# Designing a minibinder for a Pseudomonas phage tail assembly chaperone

How does a small helical protein hold a surface that mixes oily side chains with polar groups and exposed backbone? This site on a phage tail assembly chaperone from Pseudomonas spreads across helices, a strand and loops. Covering its nonpolar parts is favorable, but any polar group buried along the way needs a partner to replace the water it loses.

All structures and binding outcomes here are computed, and none has been checked by experiment.

Target sequence: MKIYYNESTGYVTALTATILANLPSLEIPDLSDYLEQLNTGLVPRVVSGELVWETDRAAAWDMIRARRDELLVCADHALNIVYDEARIAQTDPDQERIRAIAEYRQALRDITLAADPAAVVWPQKPWI

Starting binder sequence: MSKEEELKEVMRDQIRGYVSPKYALRMGVRAAIDGFGYPPNSKESRELIEKLFNEVLKKVRAE

This is the structural model for those sequences.
Amino acid sequence: MKIYYNESTGYVTALTATILANLPSLEIPDLSDYLEQLNTGLVPRVVSGELVWETDRAAAWDMIRARRDELLVCADHALNIVYDEARIAQTDPDQERIRAIAEYRQALRDITLAADPAAVVWPQKPWI
Amino acid sequence: MSKEEELKEVMRDQIRGYVSPKYALRMGVRAAIDGFGYPPNSKESRELIEKLFNEVLKKVRAE
């Protein structure tokens, strides 16, 4: 796989195995590392033939919000399981697990209160 | 392979790599403009690019 970039700005415009003959490109020696950097909200740019990483606040916040929303859906599923288990067992729902999930969901909703995408601290899931 | 099919291959690679579908769309639009010559200020082109992106996204999610 190669990255392709805008010759004028250096900003990466494509990551693909498809050959884009009209764009300059770089080989990516470690694709997993490249994708990991992207997923932290850094923006790749090519300067003088070298890959550099910049902060793009809008891109970083978009990625953070997408991850938060995914985790909120997972938390909703975990909560449904707590209630389903109680219904099957004909018992009261486990109040400690309900509270832990609620606190986790609130921590997720509060993630966007961080002043900077780099300052985001993800809460730990309270379920397996 | 047609221009549209090549763009869809690029979109597929990027959808598989990126966590955010919104970010993958933005990169798909950049690739369409810079790599495939789609006009940047055309409503018609933007609608086509988004249609192609959504087709690929649906297919990748069904895998």

Each variant is made from the running best, initially the starting binder. Residues belong to the binder unless marked as the target's.

## 1. Glu9Trp, Ser20Leu and Arg30Met

Is this variant predicted to bind more strongly or more weakly than the running best? Far more weakly. Originally, Glu9 grazes target Thr16 and Thr18, loop residue Ser20 rests against target Met63, and Arg30 lies on target Thr13. With all three made hydrophobic, the binder cannot be placed reliably, and no single substitution can be blamed.

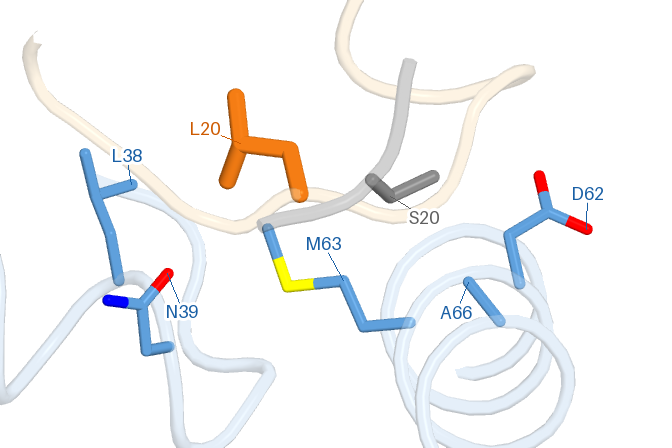
Ser20Leu is overlaid on the earlier pose, old side chain gray and new orange, with target residues including Asp62 and Met63 in blue. Throughout, dashed lines are the polar contacts of just the one model drawn; the description keeps to bonds found in a majority of the models.

## 2. Arg30Lys

So if I introduce Arg30Lys, does predicted binding go down? No, it goes up, and Lys30 is carried forward. In the second helix, lysine keeps arginine's positive charge and its contact with target Thr13. Elsewhere, the salt bridge from Arg26 to target Asp62 disappears, so the contacts do not explain the gain.

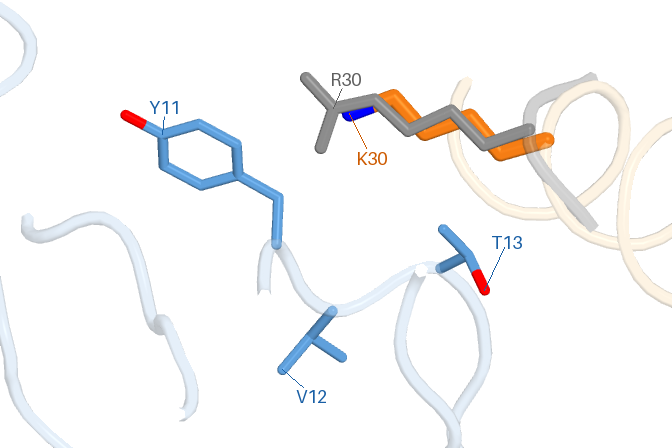
Arg30Lys is shown beside target Tyr11, Val12 and Thr13.

## 3. Asp13Val

Is predicted binding diminished in the Asp13Val variant? Yes, greatly. Asp13, in the first helix, touches target Met1 and hydrogen-bonds to target Thr16 and the backbone of target Ala17. Valine's side chain cannot form these bonds, which may be why the variant has no dependable pose.

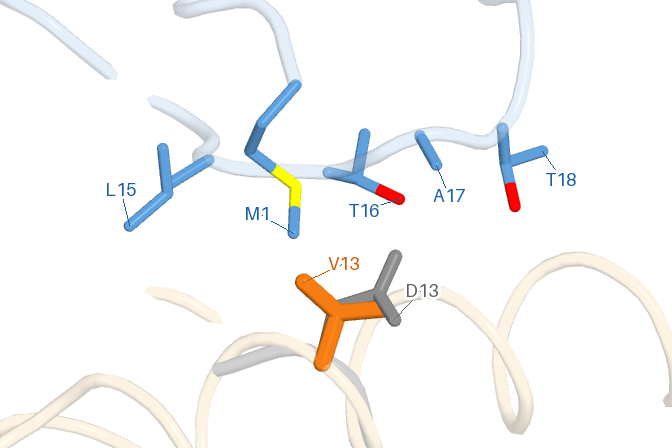
Asp13Val is overlaid on the earlier pose near target Met1, Thr16 and Ala17.

## 4. Ala31Met

Is the Ala31Met variant a stronger or weaker predicted binder than the running best? Much weaker. Ala31, in the second helix, lightly touches Thr13 and Ala14 of the target's strand. Methionine yields no convincing complex, perhaps because it is too long to fit there.

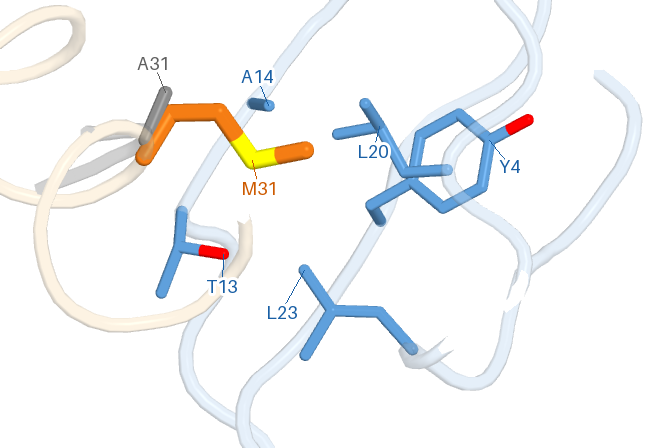
Ala31Met is overlaid on the earlier pose near target Thr13 and Ala14.

## 5. Tyr18Phe

If I introduce Tyr18Phe, does modelled binding go down? Yes, it drops sharply. Loop residue Tyr18 nestles against target Leu15, Leu35 and Leu38. Phenylalanine keeps the ring, yet the binder's placement becomes uncertain. The hydroxyl seems to matter, although these nonpolar contacts do not show why.

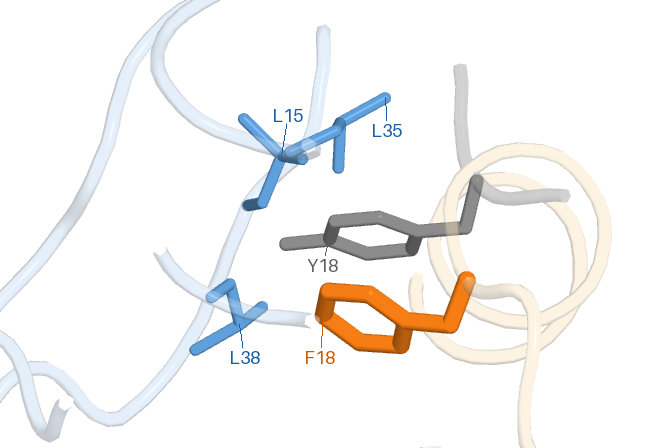
Tyr18Phe appears with target Leu15, Leu35 and Leu38.

## 6. Val19Ser

Is computed binding diminished in the Val19Ser variant? No, it is enhanced, and Ser19 joins the running best. In the loop, valine presses against target Asn39, whereas serine only brushes it. A small polar side chain may be a better neighbor for that amide.

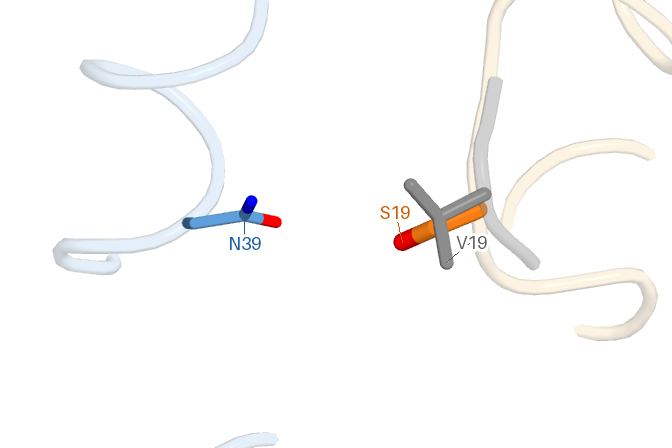
Val19Ser is shown beside target Asn39.

## 7. Tyr18Leu

Is the Tyr18Leu variant expected to be a stronger or weaker binder? Far weaker. Leucine could in principle match tyrosine's partners, target Leu15, Leu35 and Leu38, but no reliable pose emerges. As with phenylalanine, hydrophobicity alone appears insufficient.

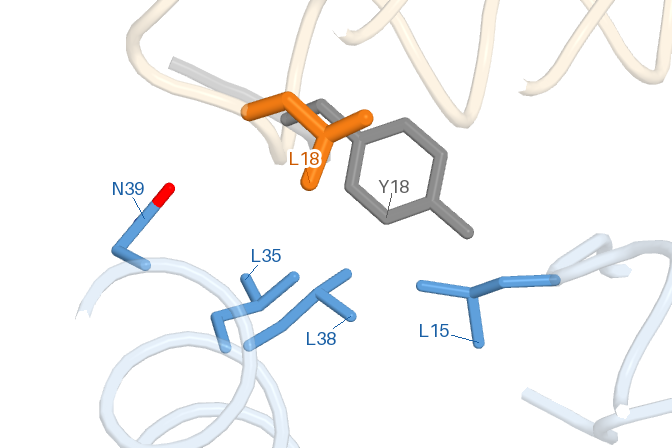
Tyr18Leu appears with target Leu15, Leu35, Leu38 and Asn39.

## 8. Ala31Glu

So if I introduce Ala31Glu, does predicted binding go down? Yes, steeply. In the running best, Ala31 and target Thr13 share a hydrogen bond between their backbones. Glutamate leaves the complex unresolved. Such a close approach probably has little room for a long side chain, and burying a charge would add to the cost.

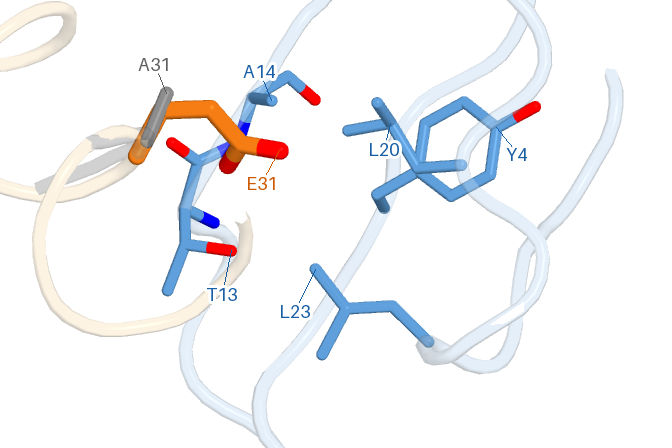
Ala31Glu is overlaid on the earlier pose near target Thr13 and Ala14.

## 9. Gly17His, Ala31Thr and Ile33Val

Is predicted binding diminished with these three substitutions? No, it is enhanced, and all three are carried forward. At the end of the first helix, Gly17 hardly reaches target Leu35, while histidine lies against both target Leu31 and Leu35. Thr31 keeps the backbone bond to target Thr13, adds a side-chain hydrogen bond to that same backbone, and fits against target Ala14.

Neither Ile33 nor Val33, in the second helix, makes lasting contact with the target, and Asp34 loses a backbone hydrogen bond to target Asn22. His17 and Thr31 are plausible contributors, but their effects are not separated.

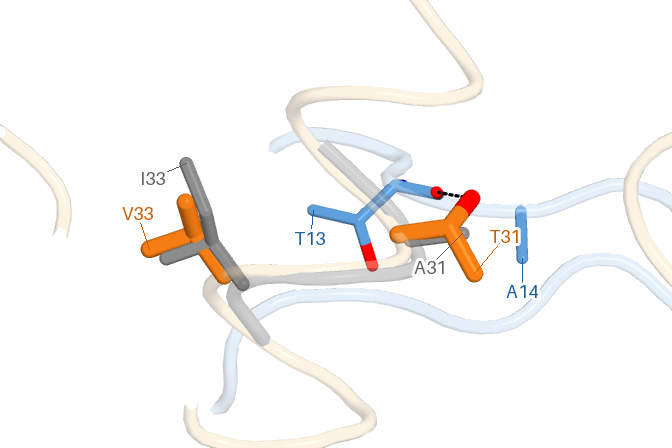
Ala31Thr and Ile33Val are shown with target Thr13 and Ala14.

## 10. Glu6Ser, Met27Ala and Phe36Leu

Is this variant a stronger or weaker binder in the model? Much weaker. Glu6, in the first helix, only skims target Thr18 and Ile19. In the second helix, Met27 covers target Val12 and Thr13, and Phe36 meets target Leu20. Shrinking these side chains leaves no trustworthy pose, possibly through lost nonpolar packing.

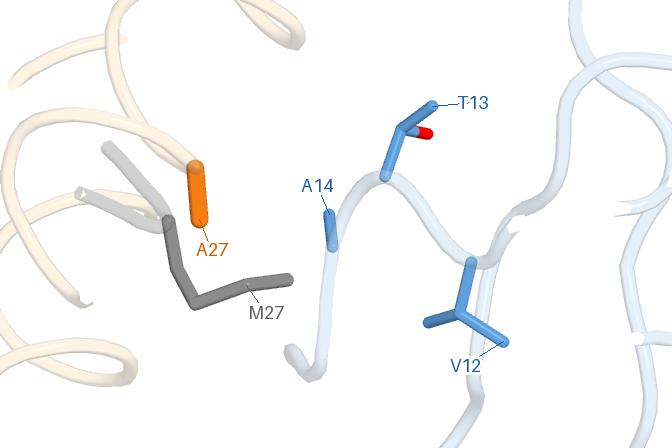
Met27Ala appears beside target Val12, Thr13 and Ala14.

## 11. Phe36Val

If I introduce Phe36Val alone, does predicted binding go down? Yes, it drops a long way. Phenylalanine offers a broad face to target Leu20, and with valine the binder finds no clear position. The shorter, branched side chain probably cannot span the gap.

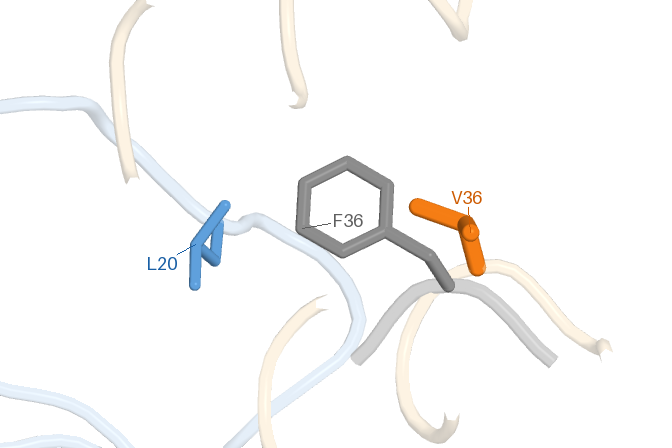
Phe36Val is overlaid on the earlier pose beside target Leu20.

## 12. Val10Ile, Tyr23Gln and Lys30Gly

Is modelled binding diminished in this variant? Yes, severely. Val10, in the first helix, sits among target Thr16, Thr18 and Leu20. In the second, Tyr23 contacts target Leu38 and Lys30 contacts target Thr13. The variant cannot be positioned with confidence. Crowding by isoleucine, loss of the ring or glycine's tendency to loosen helices could each contribute.

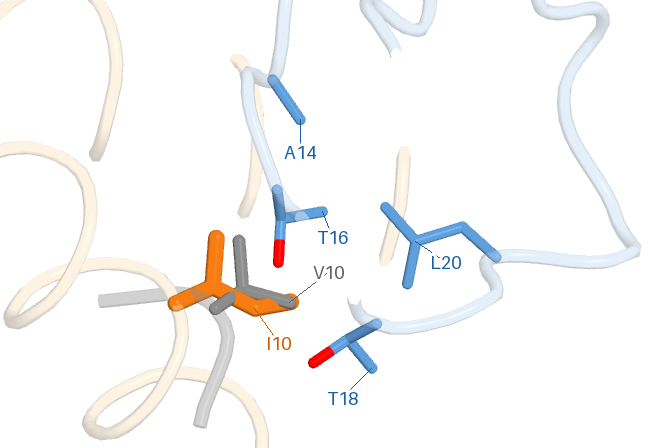
Val10Ile is shown with target Thr16, Thr18 and Leu20.

## 13. Glu6Arg

Is the Glu6Arg variant a stronger or weaker predicted binder than the running best? Neither, about on par, so Glu6 stays. Where glutamate grazes target Thr18 and Ile19, arginine hydrogen-bonds to the latter's backbone, and Glu9 gains a bond to target Thr18. These bonds may do little more than replace bonds to water.

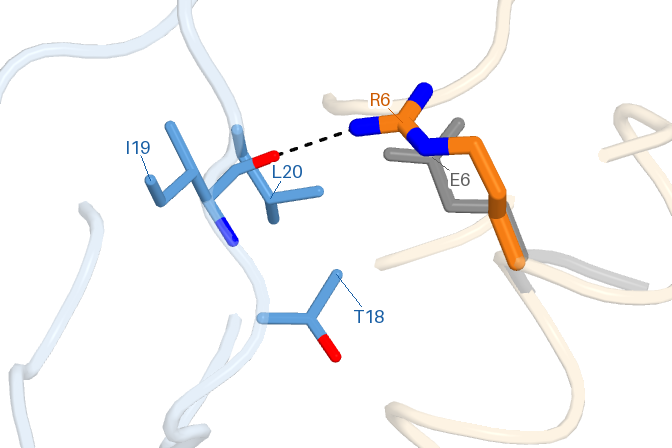
Glu6Arg appears beside target Thr18, Ile19 and Leu20.

## 14. Asp34Glu

So if I introduce Asp34Glu, does computed binding go down? No, it holds roughly steady, and the running best keeps Asp34. From the second helix, either acid hydrogen-bonds to target Asn6 and leans on target Thr13, which may explain the tie. Glutamate packs less against target Asn6, while Lys30 gains a hydrogen bond to the backbone of target Val12.

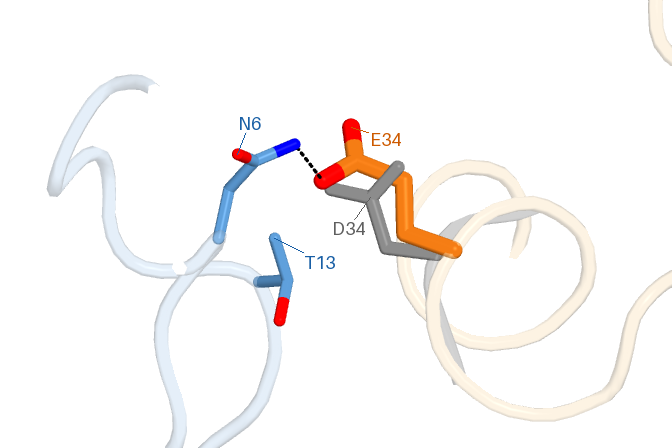
Asp34Glu is shown with target Asn6 and Thr13.

## 15. His17Pro, Ser19Leu and Thr31Ala

Is predicted binding diminished with these substitutions? Yes, greatly. In the running best, His17 covers target Leu31 and Leu35, Ser19 now hydrogen-bonds to target Asn39, and Thr31 bonds to the backbone of target Thr13. The variant has no settled pose. It removes both hydroxyls and adds a proline that may distort the helix end, so the cause remains open.

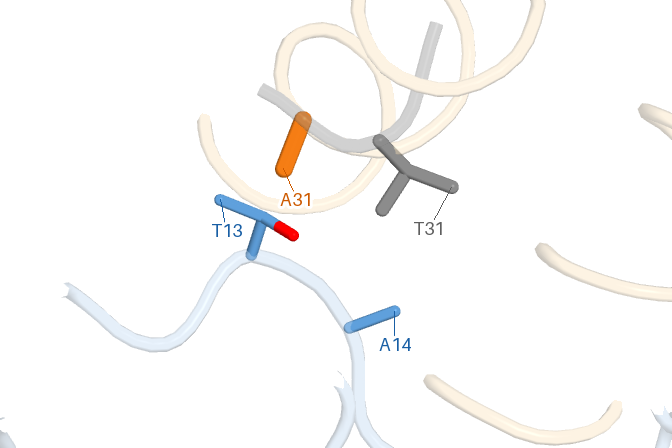
Thr31Ala is overlaid on the earlier pose beside target Thr13 and Ala14.

## 16. Lys30Leu, Asp34Tyr and Gly35Ser

Is this variant expected to be a stronger or weaker binder? Weaker. Leu30 has less contact with target Thr13 than lysine does. Tyr34 still rests on that threonine but lacks aspartate's hydrogen bond to target Asn6. Ser35, in the same helix, trades glycine's backbone bond to target Asn22 for a hydrogen bond to target Thr13. Elsewhere, Glu6 gains contact with target Leu20 and Val10 loses its packing against target Thr18. The lost polar pairings may outweigh the additions.

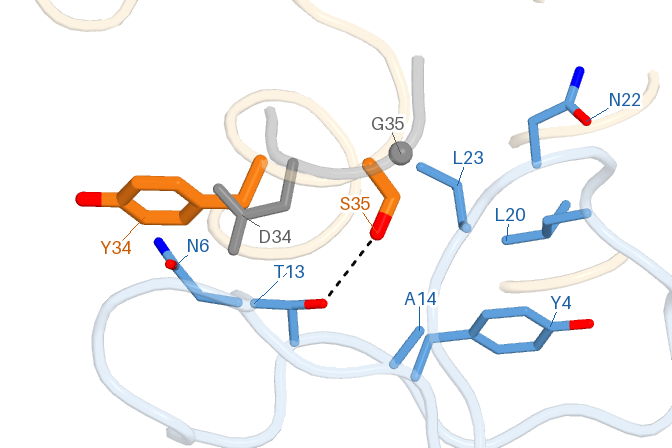
Asp34Tyr and Gly35Ser appear with target Asn6, Thr13 and Asn22.

## 17. Phe36Asn

If I introduce Phe36Asn, does predicted binding go down? Yes, sharply. A small polar amide replaces the ring lying against target Leu20, and no credible complex results. Together with Phe36Val, this suggests that the position needs nonpolar bulk.

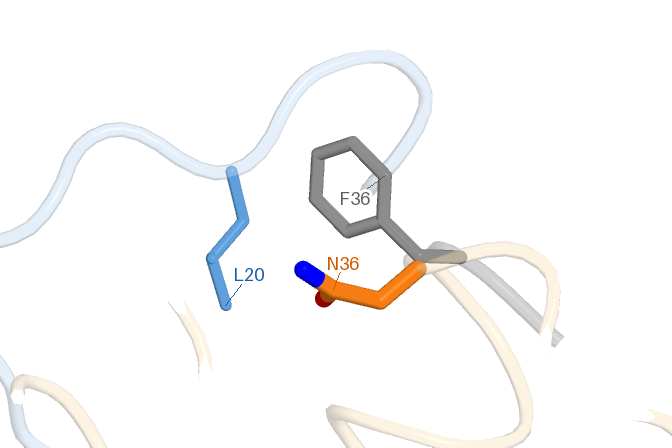
Phe36Asn is shown beside target Leu20.

## 18. Tyr18Leu, Tyr23Gln and Phe36Gln

Is computed binding diminished in this variant? Yes, heavily. Packing fades wherever a ring is removed: Leu18 only brushes target Leu15, Leu35 and Leu38, Gln23 skims target Leu38 and Met63, and Gln36 loses hold of target Leu20. Glu6 now touches that leucine, but Asp34 loses its bond to target Asn6. Tyr18Leu is damaging alone in an earlier design, so the share of the other two is unclear.

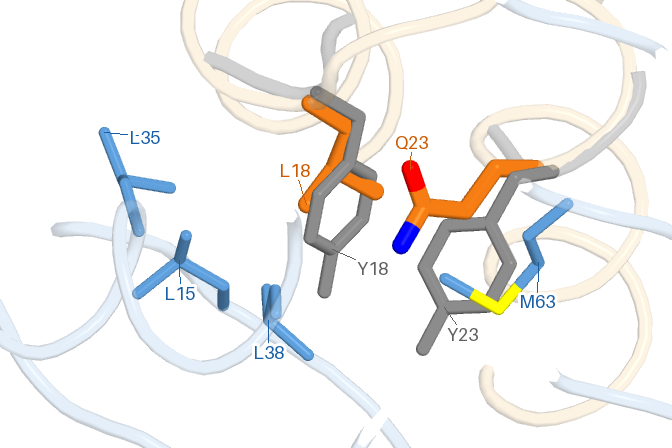
Tyr18Leu and Tyr23Gln appear near target Leu15, Leu35, Leu38 and Met63, with the old binder overlaid on the new pose.

## 19. His17Met, Tyr18Ile and Asp34Phe

Is this variant a stronger or weaker predicted binder than the running best? Far weaker. His17 and Tyr18 together cover target Leu15, Leu31, Leu35 and Leu38, while Asp34 bonds to target Asn6. Their nonpolar replacements give no reliable placement. This fits the sensitivity of Tyr18, though no substitution is isolated.

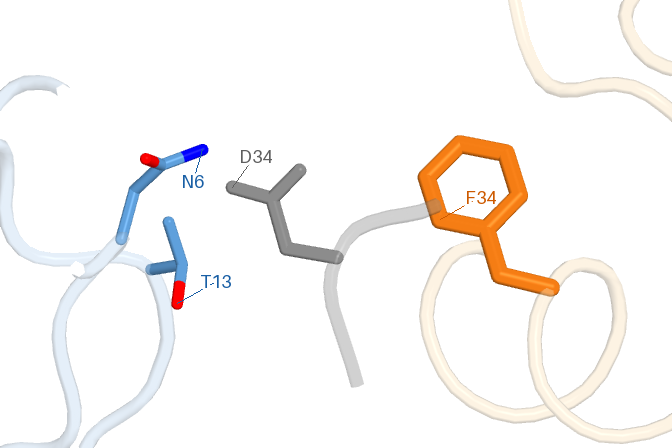
Asp34Phe is overlaid on the earlier pose near target Asn6 and Thr13.

## Which design comes out best?

Variant 9 does, carrying Gly17His, Val19Ser, Arg30Lys, Ala31Thr and Ile33Val. It is predicted to bind far better than the starting binder, and its interface is modelled with confidence.

Final binder sequence: MSKEEELKEVMRDQIRHYSSPKYALRMGVKTAVDGFGYPPNSKESRELIEKLFNEVLKKVRAE

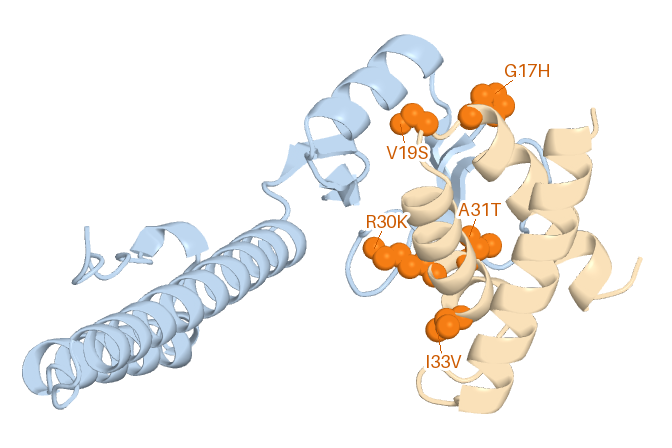
The final complex shows the target in pale blue and the binder in pale orange, with side chains that differ from the start as orange spheres.

## What does this target want from a binder?

The predictions favor aromatic side chains against the target's leucines. The clearest cases are Tyr18 on target Leu15, Leu35 and Leu38, where even phenylalanine falls short, and Phe36 on target Leu20. Val10, His17, Tyr23 and Met27 extend the packing, though none is tested alone.

They also favor compact polar side chains with hydrogen-bond partners: Asp13 for target Thr16 and Ala17, Ser19 for target Asn39 and, as part of a combined change, Thr31 for the backbone of target Thr13. Either acid at binder position 34 serves target Asn6, lysine is preferred to arginine at position 30, and position 6 accepts glutamate or arginine.

The predictions argue against long side chains at binder position 31, smaller replacements for Tyr18 or Phe36, and trading a hydrogen-bonding side chain such as Asp13 for a nonpolar one.